Designing an antibody Fv against a Nocardiaceae ankyrin repeat protein

Our target is an ankyrin repeat domain-containing protein from Nocardiaceae. Its binding site is mostly helical and strongly acidic, with a few arginines and hydrophobic side chains among the glutamates and aspartates. Every structure and outcome here is a computed prediction, and none has been tested in the laboratory.

The target sequence: MTEPTPSDLTALRARAAGGDQDAIDELVEQGTVDDLRSLAAAGNSDAVDMLVERAGEREDRDELQRLAAGGSQDAADILEELDG

The starting Fv: VH: QVQLVQSGAEVKKPGASVKVSCKASGYNLNEDVIHWVRQAPGQRLEWMGDIDFGNGKAGYNQKFKGRVTITRDTSASTAYMELSSLRSEDTAVYYCARSRYYAFASWGQGTLVTVSS VL: DIVMTQSPLSLPVTPGEPASISCRSRQSLLRRNGKTYLAWYLQKPGQSPQLLIYKVSNRASGVPDRFSGSGSGTDFTLKISRVEAEDVGVYYCFQRRGRSLTFGGGTKLEIK

Predicted complex (target, then binder):
């Protein structure tokens, strides 16, 4: 599994800003949390799912609670599992 | 490219403690969780606990409750695992690993800890 | 803790032949988001484990395409389409849910 470089992300952001759906999809998979938040704010549901996934992996209860309050049942489920 | 380099092998007596280090190089760990996994001779891998490197919050496998402490030093890019009240069954290779996609994507080279009387 | 069971425990294979390794969980690993966090590792003799497959079917970087993963729910399979000598080692499945991070018992692949 290879980490993207800063240059790789810069190129993806430029293509995504131009509306390239393949770049948007790749940015969901490889972007930073800030990239995901921007995409989520623009209505990208895959970005919301990825935010929940990463918060769960980090066991970030504060972020999971915010995502659950925003309507993510997934985030709520993860919180329950961390408490069990 | 992330590399995890662990401290060298240890020989300990029962009742002692051991502290294994895991230094990350070539990457900033602030958004990573570092896990500790051990493997006794001929046995399966066993998760011990983890630490969020950015905020220092650790989580533990209940099997080791009270005996394991996981910490980190951000300025040294190093995580630590300390196991106390050692027993002969704690003889194992101890690994640190970096998590991504709920999987251990990068592993340290392992640290053999031998507990013998 | 979610118990993970592998079969077979030992798998002798003739070079060039396919291999198949089974992993079963005691409860479904399917999550509400449609994802399953099931991974496979290879531990070659004298080495650290290495990630082969994550999320059931995704090959990790640098893993040859002769390795593939499949399955859902409680039943998962790792396949090697054509076994090479370098594939010798112990294969482990792994799952994570909450604080349950559990490995299978391992399958030792060896050349016969």
């Amino acid at each position: 599994m290879t980490e993207p470089t800063p240059s790789d992300l810069t190129a993806l952001r430029a293509r995504a800003a131009g509306g390239d759906q393949d770049a948007i999809d790749e940015l969901v998979e490889q972007g930073t949390v800030d990239d995901l938040r921007s995409l989520a704010a623009a209505g990208n549901s895959d970005a919301v799912d990825m935010l929940v996934e990463r918060a769960g992996e980090r066991e970030d209860r504060d972020e999971l609670q915010r995502l659950a309050a925003g309507g993510s049942q997934d985030a709520a489920d993860i919180l329950e599992e961390l408490d069990g | 490219q992330v590399q995890l380099v662990q401290s060298g092998a240890e020989v300990k007596k029962p009742g002692a403690s051991v502290k294994v280090s895991c230094k990350a190089s070539g990457y900033n760990l602030n958004e990573d969780v570092i896990h500790w996994v051990r493997q006794a001779p001929g046995q399966r891998l066993e998760w011990m606990g983890d630490i969020d490197f950015g905020n220092g919050k650790a989580g533990y496998n209940q099997k080791f409750k009270g005996r394991v402490t996981i910490t980190r030093d951000t300025s040294a890019s190093t995580a630590y695992m300390e196991l106390s009240s050692l027993r002969s069954e704690d003889t194992a290779v101890y690994y640190c690993a970096r998590s991504r996609y709920y999987a251990f994507a990068s592993w340290g080279q392992g640290t053999l800890v031998t507990v013998s009387s | 803790d979610i118990v993970m069971t592998q079969s077979p425990l030992s798998l002798p294979v003739t070079p060039g032949e396919p291999a198949s390794i089974s992993c079963r969980s005691r409860q479904s690993l399917l999550r509400r988001n449609g994802k399953t966090y099931l991974a496979w590792y290879l531990q070659k003799p004298g080495q650290s484990p290495q990630l082969l497959i994550y999320k059931v079917s995704n090959r990790a970087s640098g893993v040859p395409d002769r390795f593939s993963g499949s399955g859902s729910g409680t039943d998962f399979t790792l396949k090697i389409s054509r076994v090479e000598a370098e594939d010798v080692g112990v294969y482990y499945c792994f799952q994570r849910r909450g604080r349950s991070l559990t490995f299978g018992g391992g399958t030792k692949l060896e050349i016969k």

Numbering runs sequentially along each chain. Binder residues carry the prefix VH or VL, and residues without a prefix belong to the target. At the start, the third VH loop lies over E57, VH D52 pairs with R58, and the first VL loop faces D74, D77 and E81. Each mutant is compared with the baseline, the best design so far, beginning with this Fv.

What happens with VL R32->Y + VL Y54->L + VL R99->L? The result is a large predicted loss. In the baseline, VL R32 forms a salt bridge with D77, VL R99 pairs with E59, and VL Y54 rests against M1. The mutant cannot be placed reliably on the target. Removing positive charges opposite an acidic surface is a plausible cause, but we cannot separate the changes.

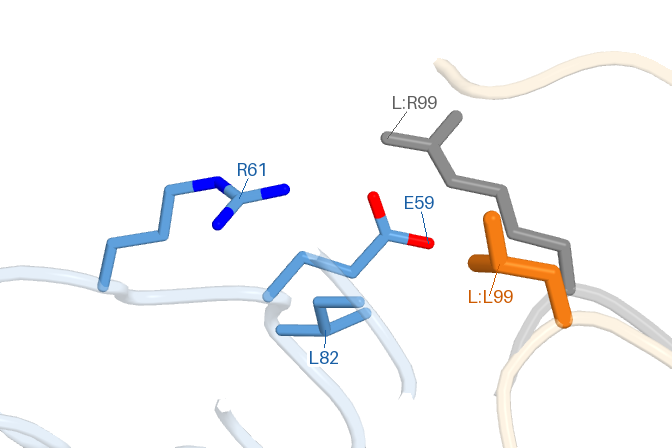
VL R99->L near E59, R61 and L82, with the old side chain in gray, the new one in orange and target residues in blue. These views use one predicted model apiece and draw its polar contacts as dashes; only those that persist from model to model count as bonds in the text.

What about VL R31->D alone? It is predicted to destabilize the complex severely. The arginine forms a salt bridge with E81, and with aspartate no dependable binding arrangement emerges. Reversing the charge presumably turns attraction into repulsion.

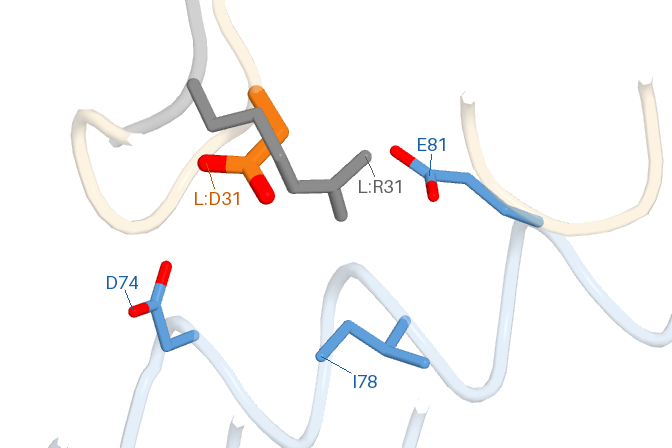
VL R31->D laid onto the baseline pose, near D74, I78 and E81.

How does VH R100->N + VH Y102->W + VL Y37->H fare? It is computed to be highly unfavorable. Both original VH residues hydrogen-bond to E57 through their backbones, and VH Y102 lies across E53, G56 and E57, while VL Y37 only grazes E53. The mutant's placement is too uncertain to read contacts from. Tryptophan may be too bulky here, though either accompanying change could be responsible.

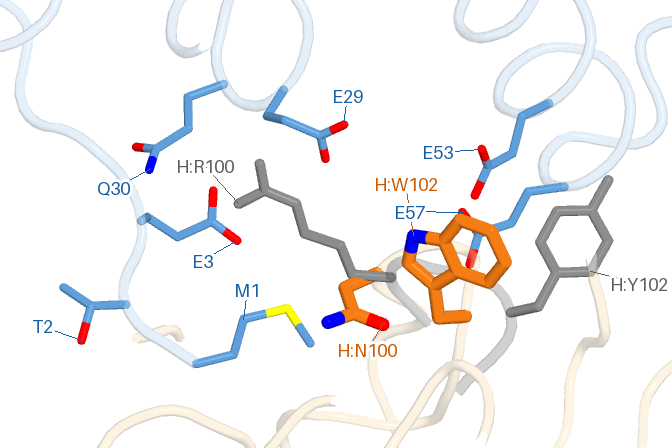
VH R100->N + VH Y102->W laid onto the baseline pose, with M1, E29, E53 and E57 among the residues shown.

Suppose we make VL R32->K: what follows? This is predicted to improve binding, and it becomes the baseline. Where arginine pairs with D77, lysine lies along D77, E80 and E81, forming a salt bridge with E80 and a backbone hydrogen bond to E81. Next door, VL N33 gains contact with I78, although VH Y101 loses its backbone bond to E57. The charge is unchanged, so the benefit probably comes from how the loop fits this helix.

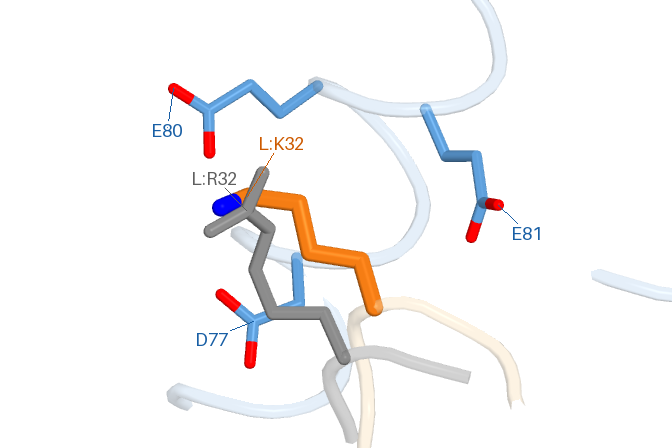
VL R32->K beside D77, E80 and E81, with the old binder laid onto the new pose.

What does VL S61->R do? Predicted binding is essentially unchanged, so the serine stays. Both side chains touch M1 from the second VL loop. Arginine adds a salt bridge with E26, and elsewhere VH N28 meets T32. An ion pair at the rim may barely repay the cost of shedding water and immobilizing a long side chain.

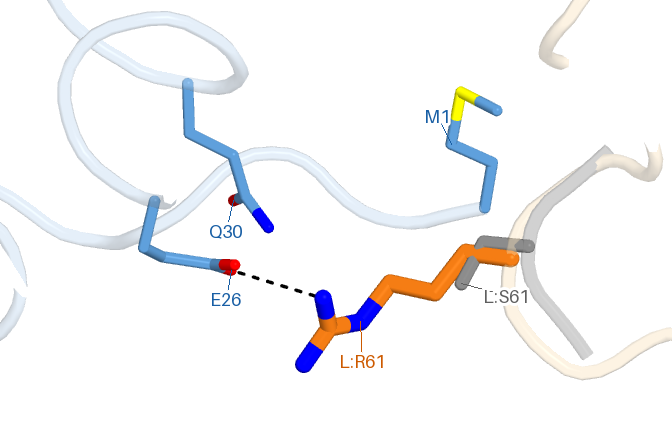
VL S61->R with M1, E26 and Q30.

In the first VH loop, what would you expect from VH N30->D + VH E31->D + VH V33->L? We get a predicted gain, and all three changes carry forward. VH L33 keeps the valine's contact with R58 and also reaches E57. The shorter VH D31 still hydrogen-bonds to the backbone of target V33, but gives up contact with T32 and a salt bridge with R54. VH position 30 only brushes R58 either way. Leucine's extra reach is an appealing explanation, although this mutant does not isolate it.

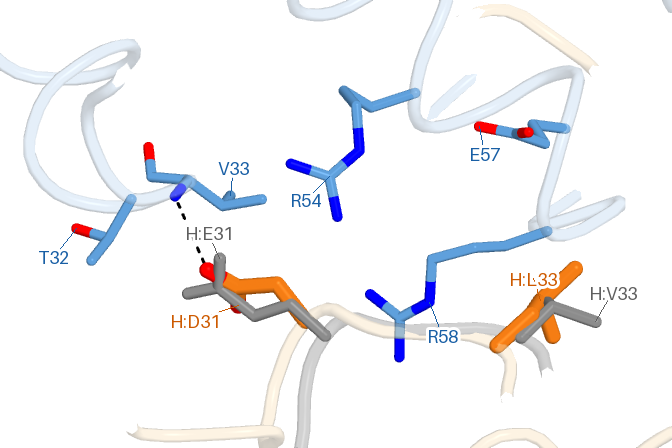
VH E31->D + VH V33->L with target residues T32, V33, R54, E57 and R58.

Where does VH G26->I + VH D52->Y + VL R31->K take us? It is predicted to impair binding, and the baseline stands. VH Y52 touches R58 but cannot replace the aspartate's salt bridge. VL K31 likewise touches E81 without the arginine's bridge, and VH I26 loses the glycine's faint contact with T5 and P6. The Fv shifts, and VL R97 pairs with E81, apparently without making up the difference.

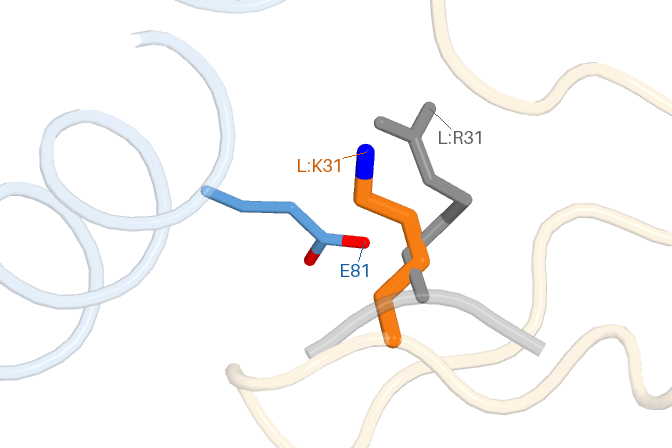
VL R31->K beside E81.

And VH G26->I + VH A103->N + VL N33->K? The predicted loss is large. VL N33 hydrogen-bonds to D74 and sits against I78, whereas lysine merely skims Q73, D74 and D77. VH I26 now reaches E3, and VH N103 loses the alanine's light touch on E57. As the binder moves, the hydrogen bonds from VH Y101 to E29 and from VH Y102 to the G56 backbone disappear, suggesting that the disturbance reaches the center of the interface.

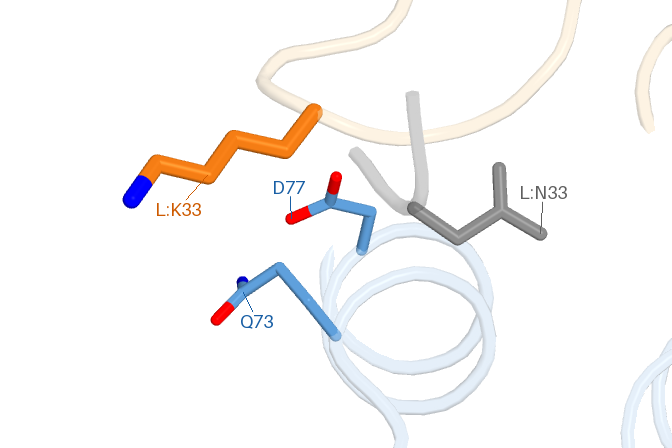
VL N33->K near Q73 and D77, with the old binder laid onto the new pose.

What is the effect of VH A105->V? It is computed to be about neutral and is not kept. Neither residue holds a lasting contact with the target from the base of the third VH loop, so the added bulk probably has little to act on.

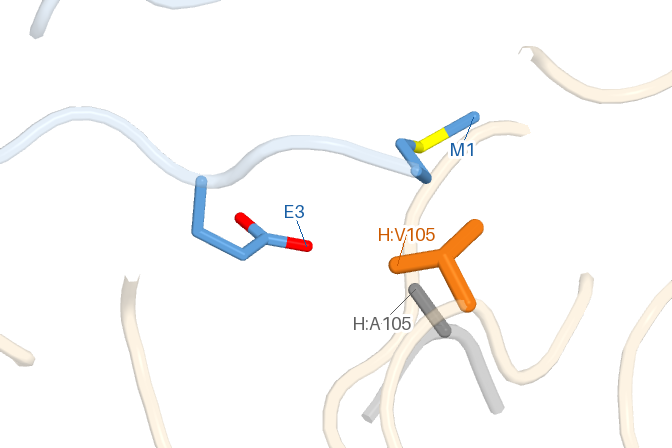
VH A105->V with M1 and E3.

How would you call VH S99->R + VL K55->S + VL G98->A? It is predicted to impair binding greatly. VH R99 replaces a hydrogen bond to E57 with a salt bridge, but VL S55 gives up the lysine's bridge to E53, and VL A98 loses a marginal contact with E59. The Fv moves, again breaking the hydrogen bonds of VH Y101 to E29 and VH Y102 to G56. Crowding near E57 or the missing lysine could each contribute.

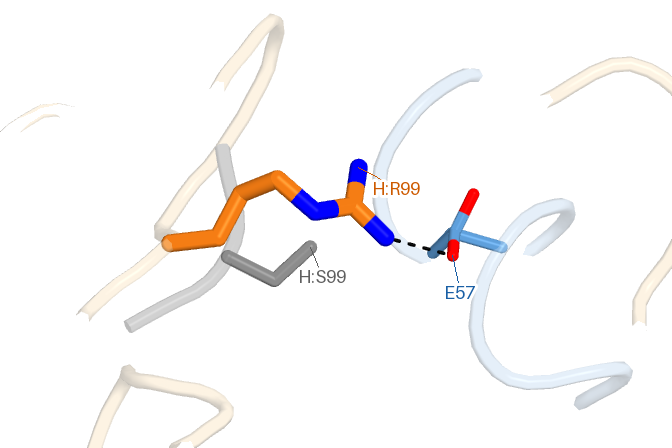
VH S99->R beside E57.

What comes of VH G54->L + VL N33->G + VL R99->K? Together they are predicted to stabilize the complex, giving a new baseline. VH L54 lies against R58, where glycine had no stable contact. VL G33 trades the asparagine's contacts with D74 and I78 for a backbone hydrogen bond to D77, perhaps because glycine lets the loop approach closely. VL K99 exchanges a faint contact with E59 for a position near the similarly charged R61, hardly an obvious benefit.

The whole Fv also resettles. VH H35 now hydrogen-bonds to E57 and VH R100 to the E29 backbone, while VH R98 leaves E3 and VH Y102 gives up hydrogen bonds to G56 and E57. The credit belongs to the combination.

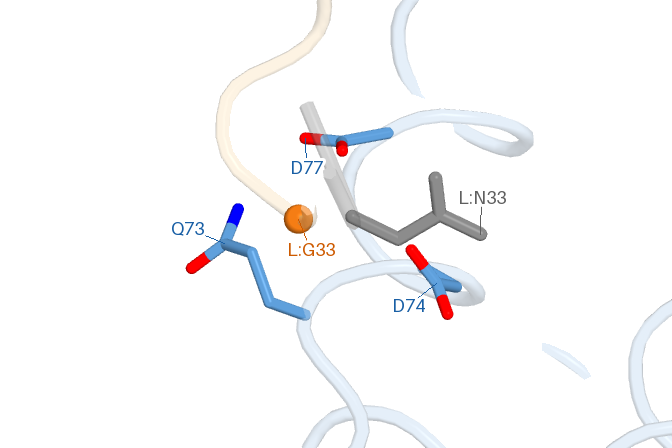
VL N33->G near Q73, D74 and D77, with the old binder laid onto the new pose.

How does this baseline respond to VL R31->F? The change is computed to be unfavorable. Arginine lies against D77 and pairs with E81, whereas phenylalanine touches I78 and E81 with no charge to offer. The binder shifts and loses the new hydrogen bonds of VH H35 and VH R100. Hydrophobic contact seems a poor substitute for this salt bridge.

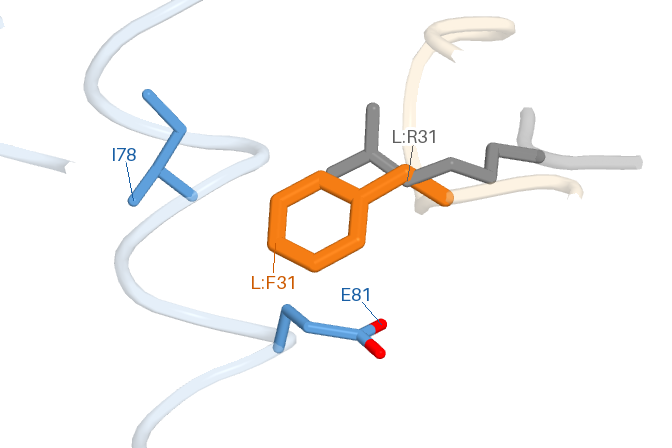
VL R31->F near I78 and E81, with the old binder laid onto the new pose.

What would you guess for VH Y27->L + VH D31->Y + VL G98->Y? It is predicted to destabilize the complex strongly. VH L27 loses a slight contact with Q30. VH Y31 spreads over T32, V33, L36 and R54, where aspartate met T32 and R54, and VL Y98 presses against I78 and E81, where glycine hardly reached the target. However, the Fv moves, and VH R100 and VH Y101 lose their hydrogen bonds to E29. The added rings may win local contact at the central loop's expense.

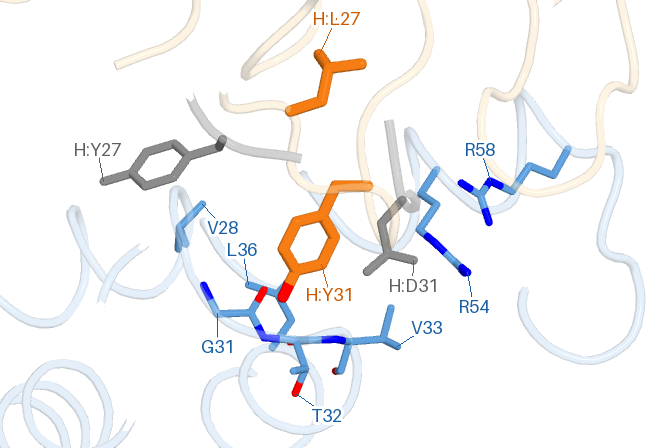
VH Y27->L + VH D31->Y near target T32, V33, L36 and R54, with the old binder laid onto the new pose.

What if we make VL K32->R + VL G33->N + VL G98->L? That brings a predicted loss. The first two changes restore starting residues: VL R32 pairs with E80, and VL N33 returns to D74 and I78, but the backbone bonds from these positions to D77 vanish. VL L98 firms up a contact with L82. The binder shifts and VH H35 lets go of E57, so the new contacts may not compensate for the altered seating.

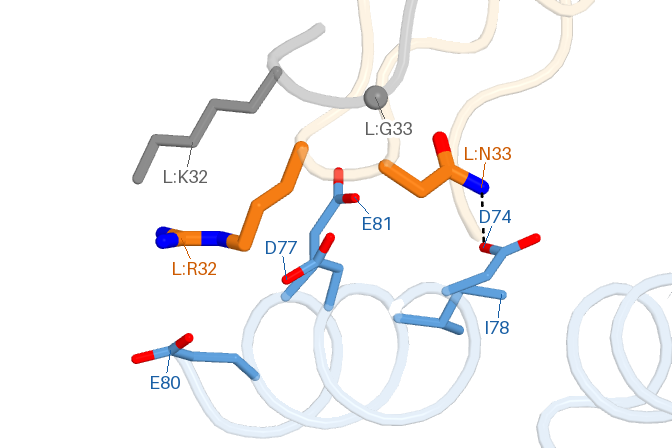
VL K32->R + VL G33->N near D74, D77, I78, E80 and E81, with the old binder laid onto the new pose.

How about VH L33->V + VH Y101->F + VL G33->K? This mutant is computed to be very unfavorable. VH V33 no longer reaches E57 and R58 and only grazes R54. VH F101 stays against E29 and M50 and adds V28 and D46, but lacks the hydroxyl for a hydrogen bond to E29. VL K33 swaps the backbone bond to D77 for a salt bridge, and the Fv shifts. A new ion pair evidently does not guarantee a predicted gain.

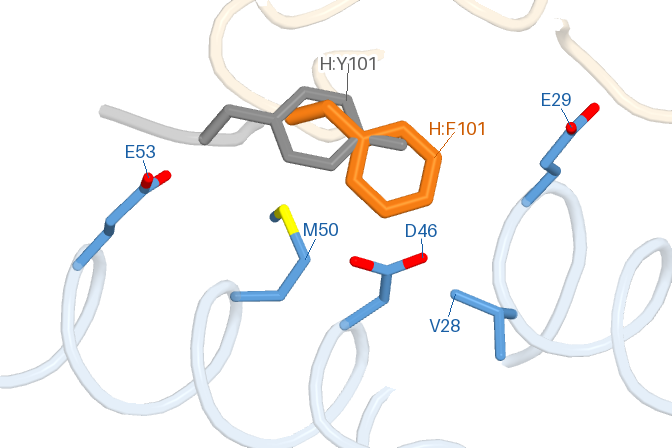
VH Y101->F with V28, E29, D46, M50 and E53.

Which way does VL K35->R go? It is predicted to impair binding. Lysine pairs with D49 and rests against D74, while arginine pairs with E81 instead. The binder moves, losing the hydrogen bonds from VH D31 to R54 and from VH H35 to E57. Side-chain shape, and with it the choice of partner, appears to matter even at equal charge.

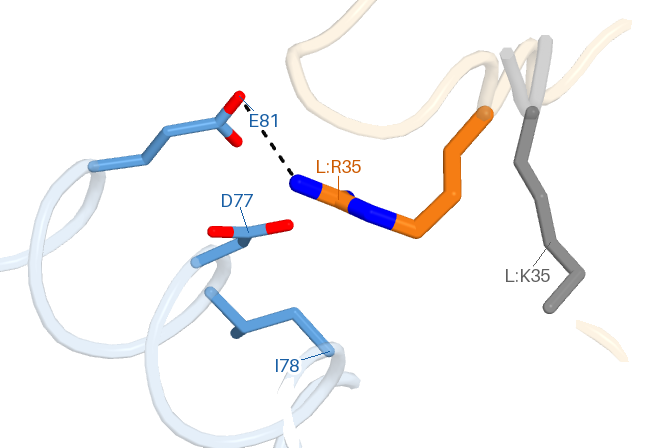
VL K35->R near D77, I78 and E81, with the old binder laid onto the new pose.

What does VL R31->M give? It gives a predicted loss, so the arginine stays. Methionine still touches E81, but the salt bridge and the contact with D77 are gone, and the shifted Fv loses the hydrogen bonds of VH H35 and VH R100. Neither methionine, phenylalanine nor lysine reproduces the bridge, which suggests that this position needs arginine's geometry as well as its charge.

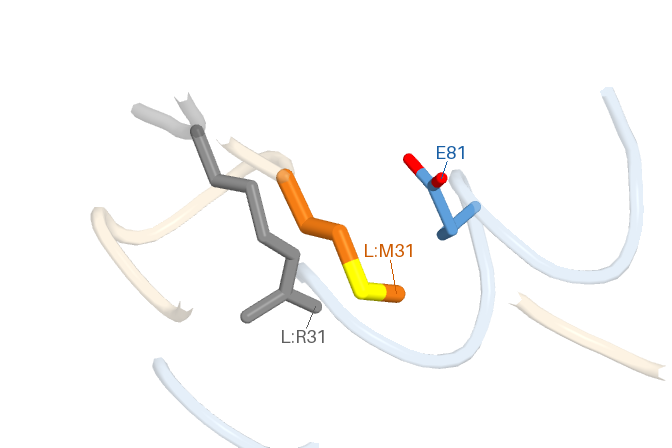
VL R31->M beside E81, with the old binder laid onto the new pose.

The best design overall therefore carries VH N30->D + VH E31->D + VH V33->L + VH G54->L + VL R32->K + VL N33->G + VL R99->K. It represents a large predicted gain over the start, and its interface is modelled with confidence.

Its sequence: VH: QVQLVQSGAEVKKPGASVKVSCKASGYNLDDDLIHWVRQAPGQRLEWMGDIDFLNGKAGYNQKFKGRVTITRDTSASTAYMELSSLRSEDTAVYYCARSRYYAFASWGQGTLVTVSS VL: DIVMTQSPLSLPVTPGEPASISCRSRQSLLRKGGKTYLAWYLQKPGQSPQLLIYKVSNRASGVPDRFSGSGSGTDFTLKISRVEAEDVGVYYCFQRRGKSLTFGGGTKLEIK

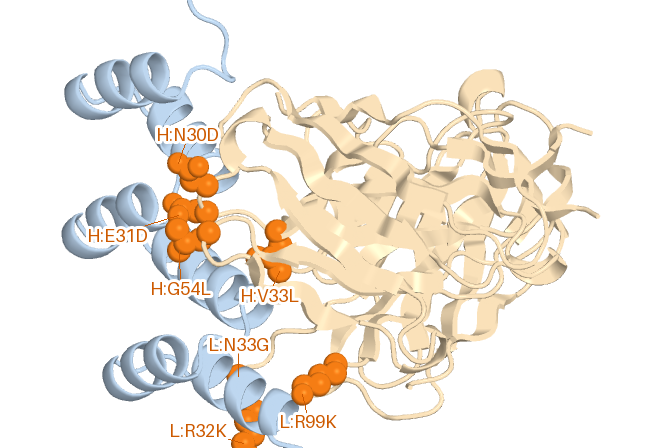
The whole final complex, with the target in pale blue, the binder in pale orange and side chains that differ from the start as orange spheres.

So what does this target want from a binder? The predictions favor precisely placed positive charges on VL: arginines at VL 31 and VL 97 for E81, arginine at VL 96 for E57, and lysines at VL 35 and VL 55 for D49 and E53. Single changes directly support VL R31, VL K32 and VL K35, while the other preferences rest on contacts and combined changes. Next to VL K32, the favored design has glycine at VL 33, and both bond to D77 through the backbone.

On VH, the predictions favor leucines at VH 33 and VH 54 against R58, with VH D52 answering its charge. VH H35 and VH S99 offer hydrogen bonds to E57, VH R100 and VH Y101 hold E29 and M50, and the ring of VH Y102 covers E53, G56, E57 and I78.

They disfavor an acidic or neutral residue at VL 31, and combinations that strip existing salt bridges to E53 or R58 or add bulk while dislodging the third VH loop from E29. Avoid treating lysine and arginine as interchangeable, and judge each new contact by what happens to the rest of the modelled interface.